Interviewer: The target is a DUF3168 domain-containing protein from Selenomonadaceae.

Target sequence: MSVLSEVYQSLKASADVTSLLAEGRKSIYHGWSKDAGSYPVLIYGIAADVPHITADNREVSHFVTIRIHIVTKNGAFTKLFHAVNAAMVNLGYMRKMCNEVNDDDLRIMICDYTISKKVEE

Starting minibinder: NRFKTLNEFFHYYMDELNEAKSTKEKKRLIKEFKAVAEEFRKQGDKEMQRFIDEQERAIDEMLN

Predicted complex (target, then binder):
């Protein structure tokens, strides 16, 4: 199963996530929110996929970073942030960073989640 | 096409590909995705076209 599909399924399956979104699972976007008419929404995507090769042990792996934007109009992030964290931790991700930014009238929390995946799939 | 939004379109095919049991079925779904994606690309500006290209790459990666 692709990394993107795993992330989407985890976010969609979380009642704590979908109950807080403006239109439930329909407010979960891959990479683009131009269709959003109401908030809050989530945007997920791959921010990085970096090969990692261990020469001596042949434990070849790569680091995948998933970036999630929590987009609100009012900046009420806490419950949705915790729900997203739980869904990503359940997939085995570690939160690498989380920053709040503003974009016009939008209040956005940008969270990066990273995991090491082995090449053997 | 039957999709109201690009979001519905993309996630429908992501789910179908995730559940597909054979490479033949996955290839059929990708072909269908690309046909519908072309309709969205024709109606969009450069930003939309770049977005559709990114979605196609993500879908192609689901073949394996």
């Amino acid at each position: 199963m692709s990394v993107l599909s795993e992330v989407y399924q985890s976010l969609k399956a979380s009642a704590d996530v979908t109950s807080l979104l403006a239109e439930g699972r329909k407010s979960i976007y891959h990479g683009w929110s131009k269709d959003a008419g109401s908030y809050p929404v989530l945007i997920y995507g791959i921010a990085a996929d970096v090969p990692h090769i261990t020469a001596d042990n042949r434990e070849v792996s790569h680091f995948v970073t998933i970036r999630i934007h929590i987009v609100t109009k009012n900046g009420a992030f806490t419950k949705l942030f915790h729900a997203v964290n739980a869904a990503m931790v359940n997939l085995g991700y570690m939160r690498k960073m989380c920053n709040e930014v503003n974009d016009d009238d939008l209040r956005i929390m940008i969270c990066d989640y990273t995991i090491s995946k082995k090449v053997e799939e | 096409n039957r999709f109201k939004t690009l979001n519905e379109f993309f996630h429908y095919y992501m789910d179908e590909l995730n559940e597909a049991k054979s490479t033949k079925e996955k290839k059929r779904l990708i072909k269908e995705f690309k046909a519908v994606a072309e309709e969205f690309r024709k109606q969009g500006d450069k930003e939309m076209q770049r977005f559709i290209d990114e979605q196609e790459r993500a879908i192609d990666e689901m073949l394996n």

Designer: All the structures and outcomes here come from computational prediction, and real binding may differ.

Interviewer: The first variant combines H11N, D45T and E47H. The binder's His11 sits against target Tyr8, Tyr29 and Tyr44, hydrogen-bonding to Tyr44, while Asp45 and Glu47 form salt bridges with target Lys34. Should it bind worse than the starting design, our reference?

Designer: Yes, it is predicted to be far worse, with no reliable placement on the target. Losing a ring among the tyrosines and both salt bridges may be too much, though the substitutions can't be judged separately.

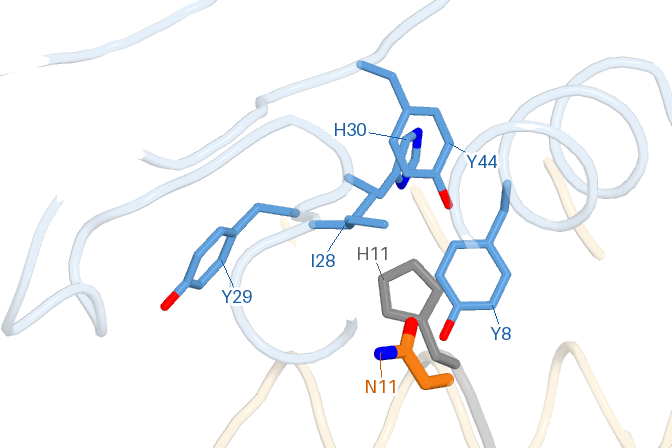
H11N is overlaid on the earlier pose near Tyr8, Tyr29 and Tyr44, with the old side chain gray, the new one orange and target residues blue. Each close-up shows one of several predicted models, with close polar atoms joined by dashes; the text counts only contacts that most of the models share.

Interviewer: Would E47L alone, replacing the helix 3 glutamate that pairs with target Lys34, improve our hit?

Designer: No, it's predicted to be a lateral change. Leucine only grazes target Trp32, so that salt bridge seems dispensable.

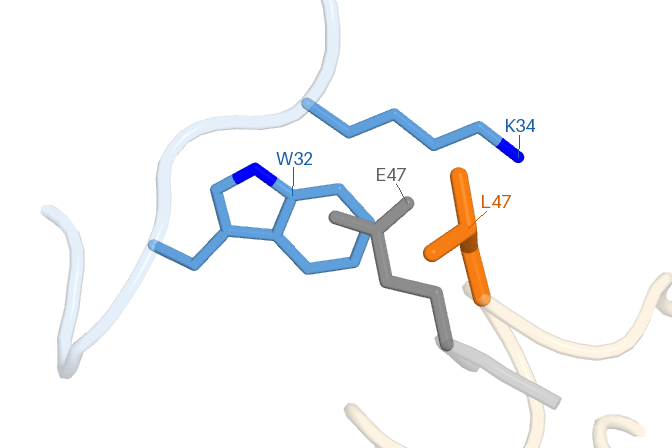
E47L is shown with target Trp32 and Lys34.

Interviewer: Thr23, in the binder's helix 2, has no lasting target contact. With T23V, would the complex be more or less stable?

Designer: About equally stable in the model. Valine stays clear of the target too.

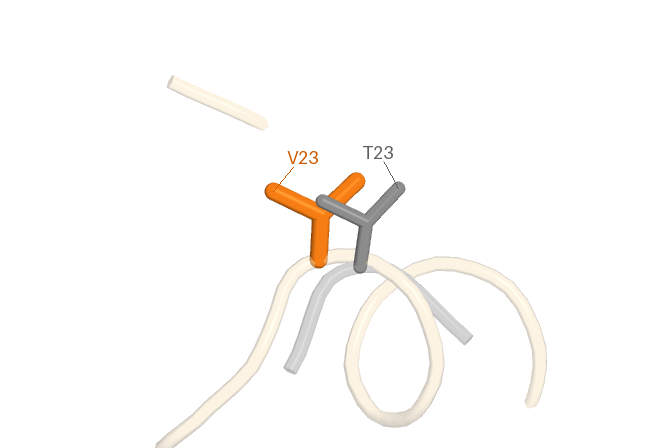
T23V is shown, with no target residue close enough to draw.

Interviewer: In helix 1, Leu6 leans on target Trp32 and bonds through the backbone to Asp35, and Phe10 rests on target His30. The binder's terminal Asn64 is free. Is complex formation favoured by L6N, F10Y and N64Q?

Designer: Formation is predicted to be essentially unaffected. Asn6 keeps the backbone bond but leaves Trp32, while Tyr10 keeps the His30 packing and adds a hydrogen bond to it. Gains and losses may cancel, and the reference stays.

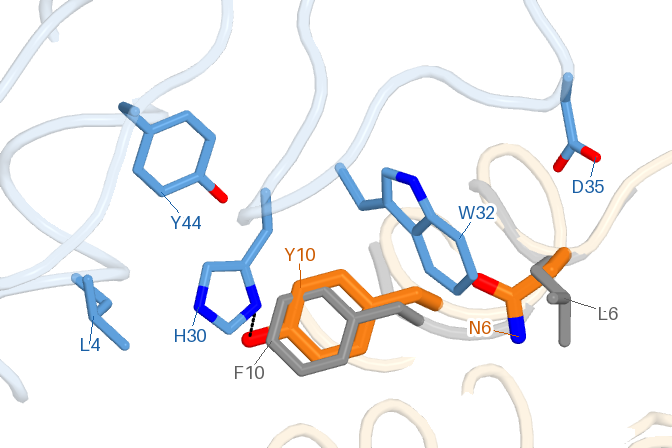
F10Y and L6N are shown with target His30, Trp32 and Asp35.

Interviewer: Loop residue Thr5 brushes target Asp35. Should T5D bind worse than the reference?

Designer: No, the prediction is about the same. Two negative charges now sit close and Leu6 loses its backbone bond to Asp35, but this edge apparently tolerates it.

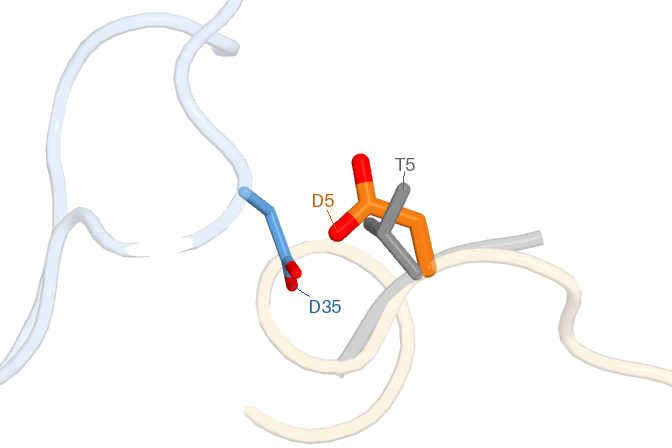
T5D is shown beside target Asp35.

Interviewer: Would F10M, D15S and M62Q improve our hit? Phe10 contacts target His30, Asp15 bonds to target Gln9 and pairs with Lys12, and Met62 skims target Ser2 and Ser5.

Designer: No, a large predicted setback, without a trustworthy pose. Serine is short and uncharged, so it cannot replace the salt bridge, and methionine lacks the ring that met His30. Any of the three could contribute.

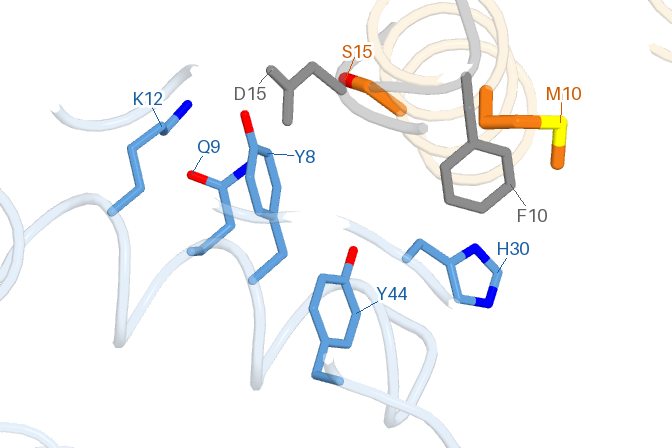
D15S and F10M are shown with target Gln9, Lys12 and His30.

Interviewer: Take E47Q, F51N and M62W, all in helix 3. Glu47 pairs with target Lys34, Phe51 lies on Trp32, and Met62 is barely within reach of Ser2 and Ser5. More or less stable?

Designer: More stable in the model, and this becomes the reference. Gln47 now lies against Trp32. Asn51 fits against Gly31 and hydrogen-bonds to the Trp32 backbone, while Trp62 meets Met1 and Ser2. The binder's Asn7 and Glu54 also gain bonds to target His30, although a few helix 1 contacts go. A small polar residue at 51 may let the binder settle against exposed backbone, but no single substitution can take the credit.

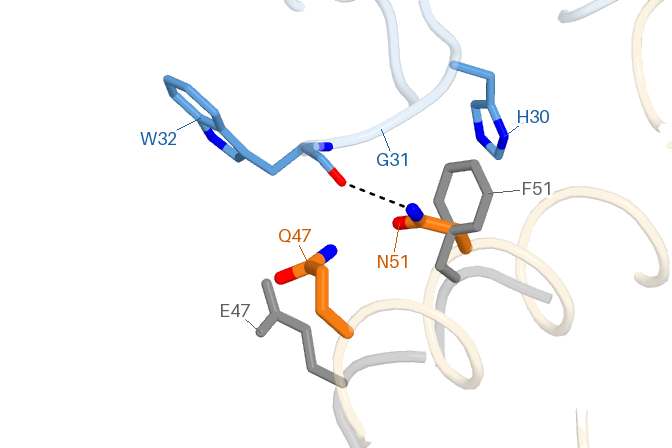
F51N and E47Q are shown near target His30, Gly31 and Trp32, with the old binder overlaid on the new pose.

Interviewer: Is formation favoured or disfavoured by F10M, N18D and N64S? Phe10 touches target His30, Asn18 touches Met1 and Gln9, and Asn64 just reaches Glu120 and Glu121.

Designer: Disfavoured, by prediction. Met10 still contacts His30, but Asp18 keeps only Met1 and Ser64 has no steady partner. Both variants containing F10M suffer, which hints that a ring matters there, though neither isolates it.

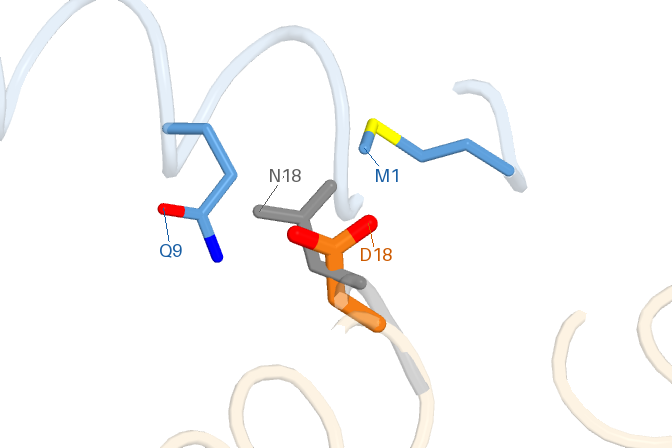
N18D is shown with target Met1 and Gln9.

Interviewer: Trp62 rests on target Met1 and Ser2. Should W62M, restoring the original residue, bind worse than the reference?

Designer: No, it is expected to bind far better, and it becomes the reference. Met62 settles against target Ser5, where a flexible chain probably fits more easily than a bulky indole. That leaves E47Q and F51N as the only differences from the start, so the earlier gain evidently came from that pair, despite the tryptophan.

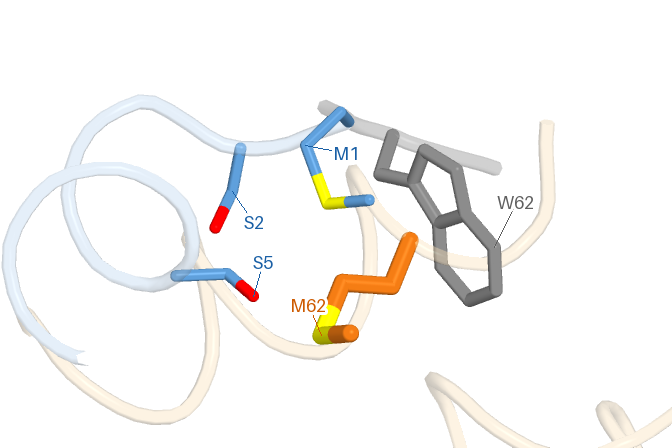
W62M is shown near target Met1, Ser2 and Ser5, with the old binder overlaid on the new pose.

Interviewer: Gln55, in helix 3, both packs against and hydrogen-bonds to target His30. Would Q55E improve our hit?

Designer: No, the model gives a large setback. Glutamate keeps the bond but loses the packing. Helix 1 contacts rearrange too: Asn7 trades the His30 backbone for that of Lys26, and His11 loses its bond to target Tyr44. A second negative charge beside the binder's Glu54 may unsettle this region.

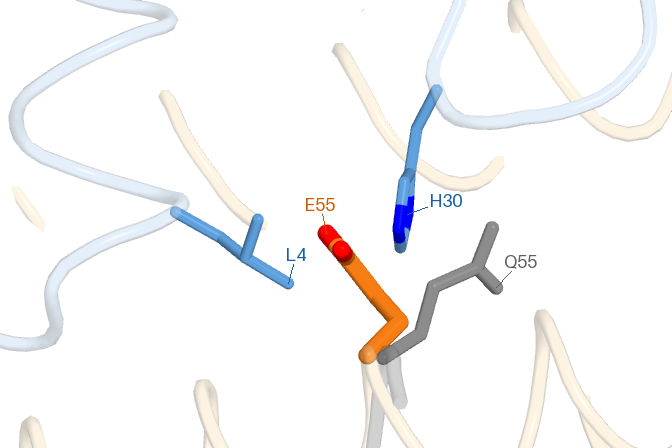
Q55E is shown with target Leu4 and His30.

Interviewer: Asn51 nestles against target Gly31. With N51Q, is the complex more or less stable?

Designer: Less stable, as modelled. Glutamine shifts to His30, packing there and bonding to its backbone. With one more methylene, it seems too long for the spot by Gly31, and the new bond doesn't compensate.

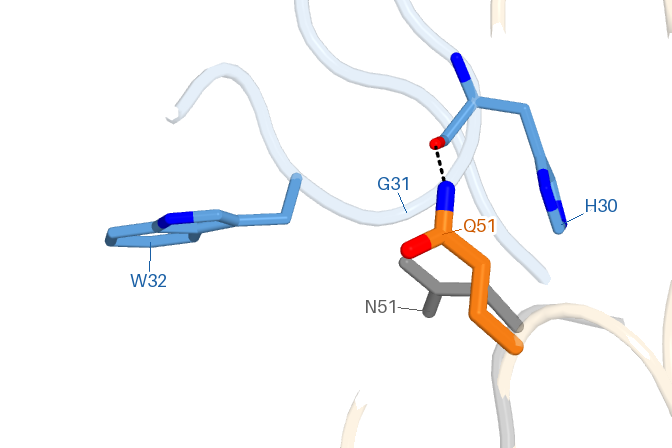
N51Q is shown with target His30, Gly31 and Trp32.

Interviewer: Glu54 lies against target Leu4, His30 and Ile46, bonding to His30 and the Ile46 backbone. Is formation favoured by E54Q?

Designer: It is predicted to be disfavoured. Both hydrogen bonds survive, but the packing on Leu4 and His30 goes. A carboxylate may accept those bonds more strongly and hold the side chain in place. So neighbouring positions differ: 54 prefers the acid and 55 the amide.

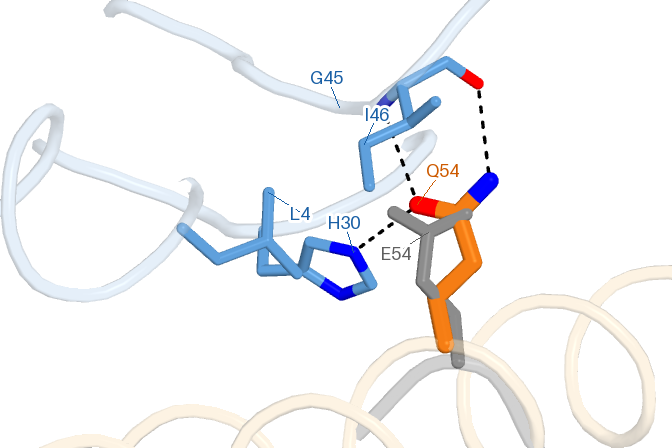
E54Q is shown with target Leu4, His30 and Ile46.

Interviewer: Asn7, in helix 1, bonds to the backbone of target Ile28 and His30 and touches Tyr29. Should N7E bind worse?

Designer: Yes, far worse by prediction, and no convincing pose emerges. Asparagine can both donate and accept hydrogen bonds along a strand edge. Glutamate is longer, charged and only accepts, so it probably cannot make that pairing.

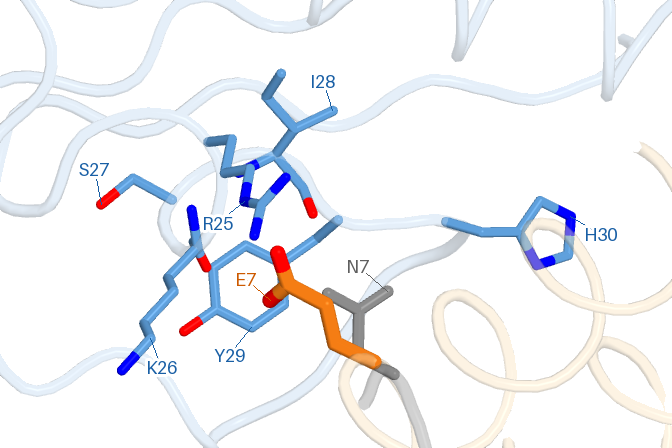
N7E is overlaid on the earlier pose near target Ile28, Tyr29 and His30.

Interviewer: Further along that helix, Asn18 now only grazes target Met1 and Gln9. Would N18V improve our hit?

Designer: Yes, a predicted improvement, making this the reference. Valine packs against both residues. A compact nonpolar group probably suits the methionine and the hydrocarbon part of the glutamine, and costs less to shield from water.

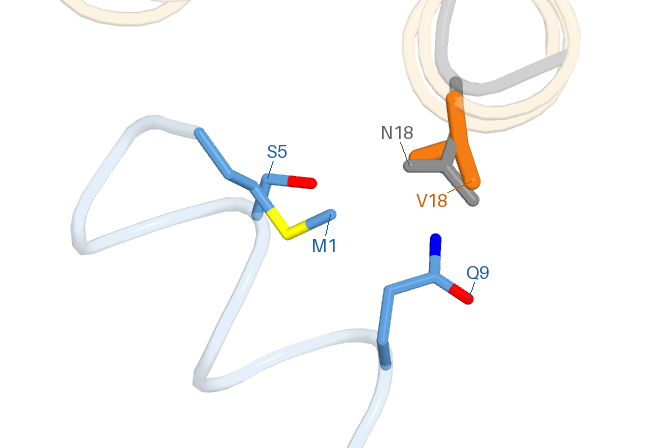
N18V is shown with target Met1, Ser5 and Gln9.

Interviewer: Met14 contacts target Leu4 and Ser5, while the binder's Gln43 and Ile59 have no steady target contact. More or less stable with M14L, Q43K and I59V?

Designer: About equally stable in the prediction, so the reference stays. Leu14 keeps Ser5 and exchanges Leu4 for Tyr8, apparently a fair trade. The other two remain off the interface.

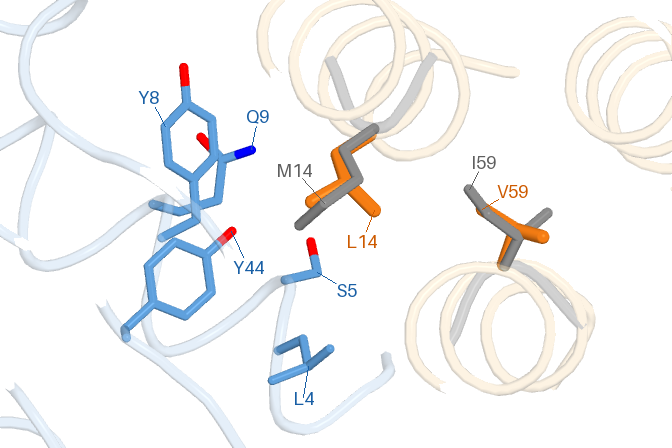
M14L and I59V are shown with target Leu4, Ser5 and Tyr8.

Interviewer: Lys27, in helix 2, makes no persistent target contact. Is formation favoured or disfavoured by K27R?

Designer: Neither, according to the model. Arginine keeps the charge and also stays away from the target.

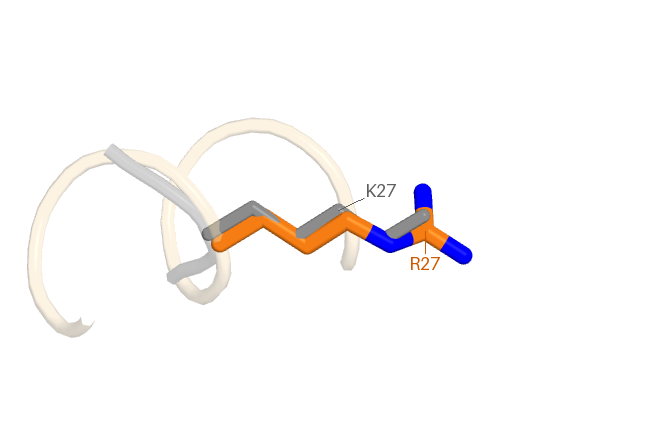
K27R is shown, with no target residue close enough to draw.

Interviewer: Which design comes out best overall?

Designer: The one carrying N18V, E47Q and F51N. It is predicted to bind far better than the start, with a confidently modelled interface.

Final sequence: NRFKTLNEFFHYYMDELVEAKSTKEKKRLIKEFKAVAEEFRKQGDKQMQRNIDEQERAIDEMLN

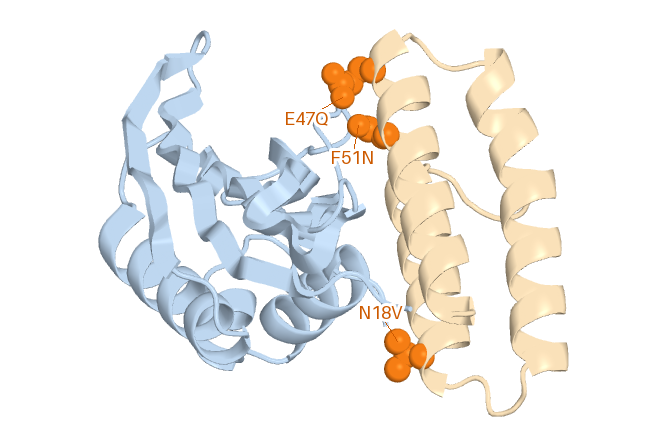
The final complex has the target in pale blue, the binder in pale orange and the side chains changed from the start as orange spheres.

Interviewer: What does this target want from a binder?

Designer: The predictions favour two helices gathered around target His30 and its neighbours. On helix 1, they favour Asn7 for the strand backbone and a compact nonpolar residue at 18. Methionine or leucine serves at 14. A ring at 10, His11 among the target's tyrosines and Asp15 facing Lys12 look worth keeping, although that evidence comes from combined substitutions.

On helix 3, they favour Gln47 paired with a short Asn51 by target Trp32 and Gly31, acidic Glu54 and neutral Gln55 at His30, and flexible Met62 against Ser5. They disfavour glutamate at 7 or 55, glutamine at 51 or 54, and tryptophan at 62. Conservative substitutions away from the interface make little predicted difference.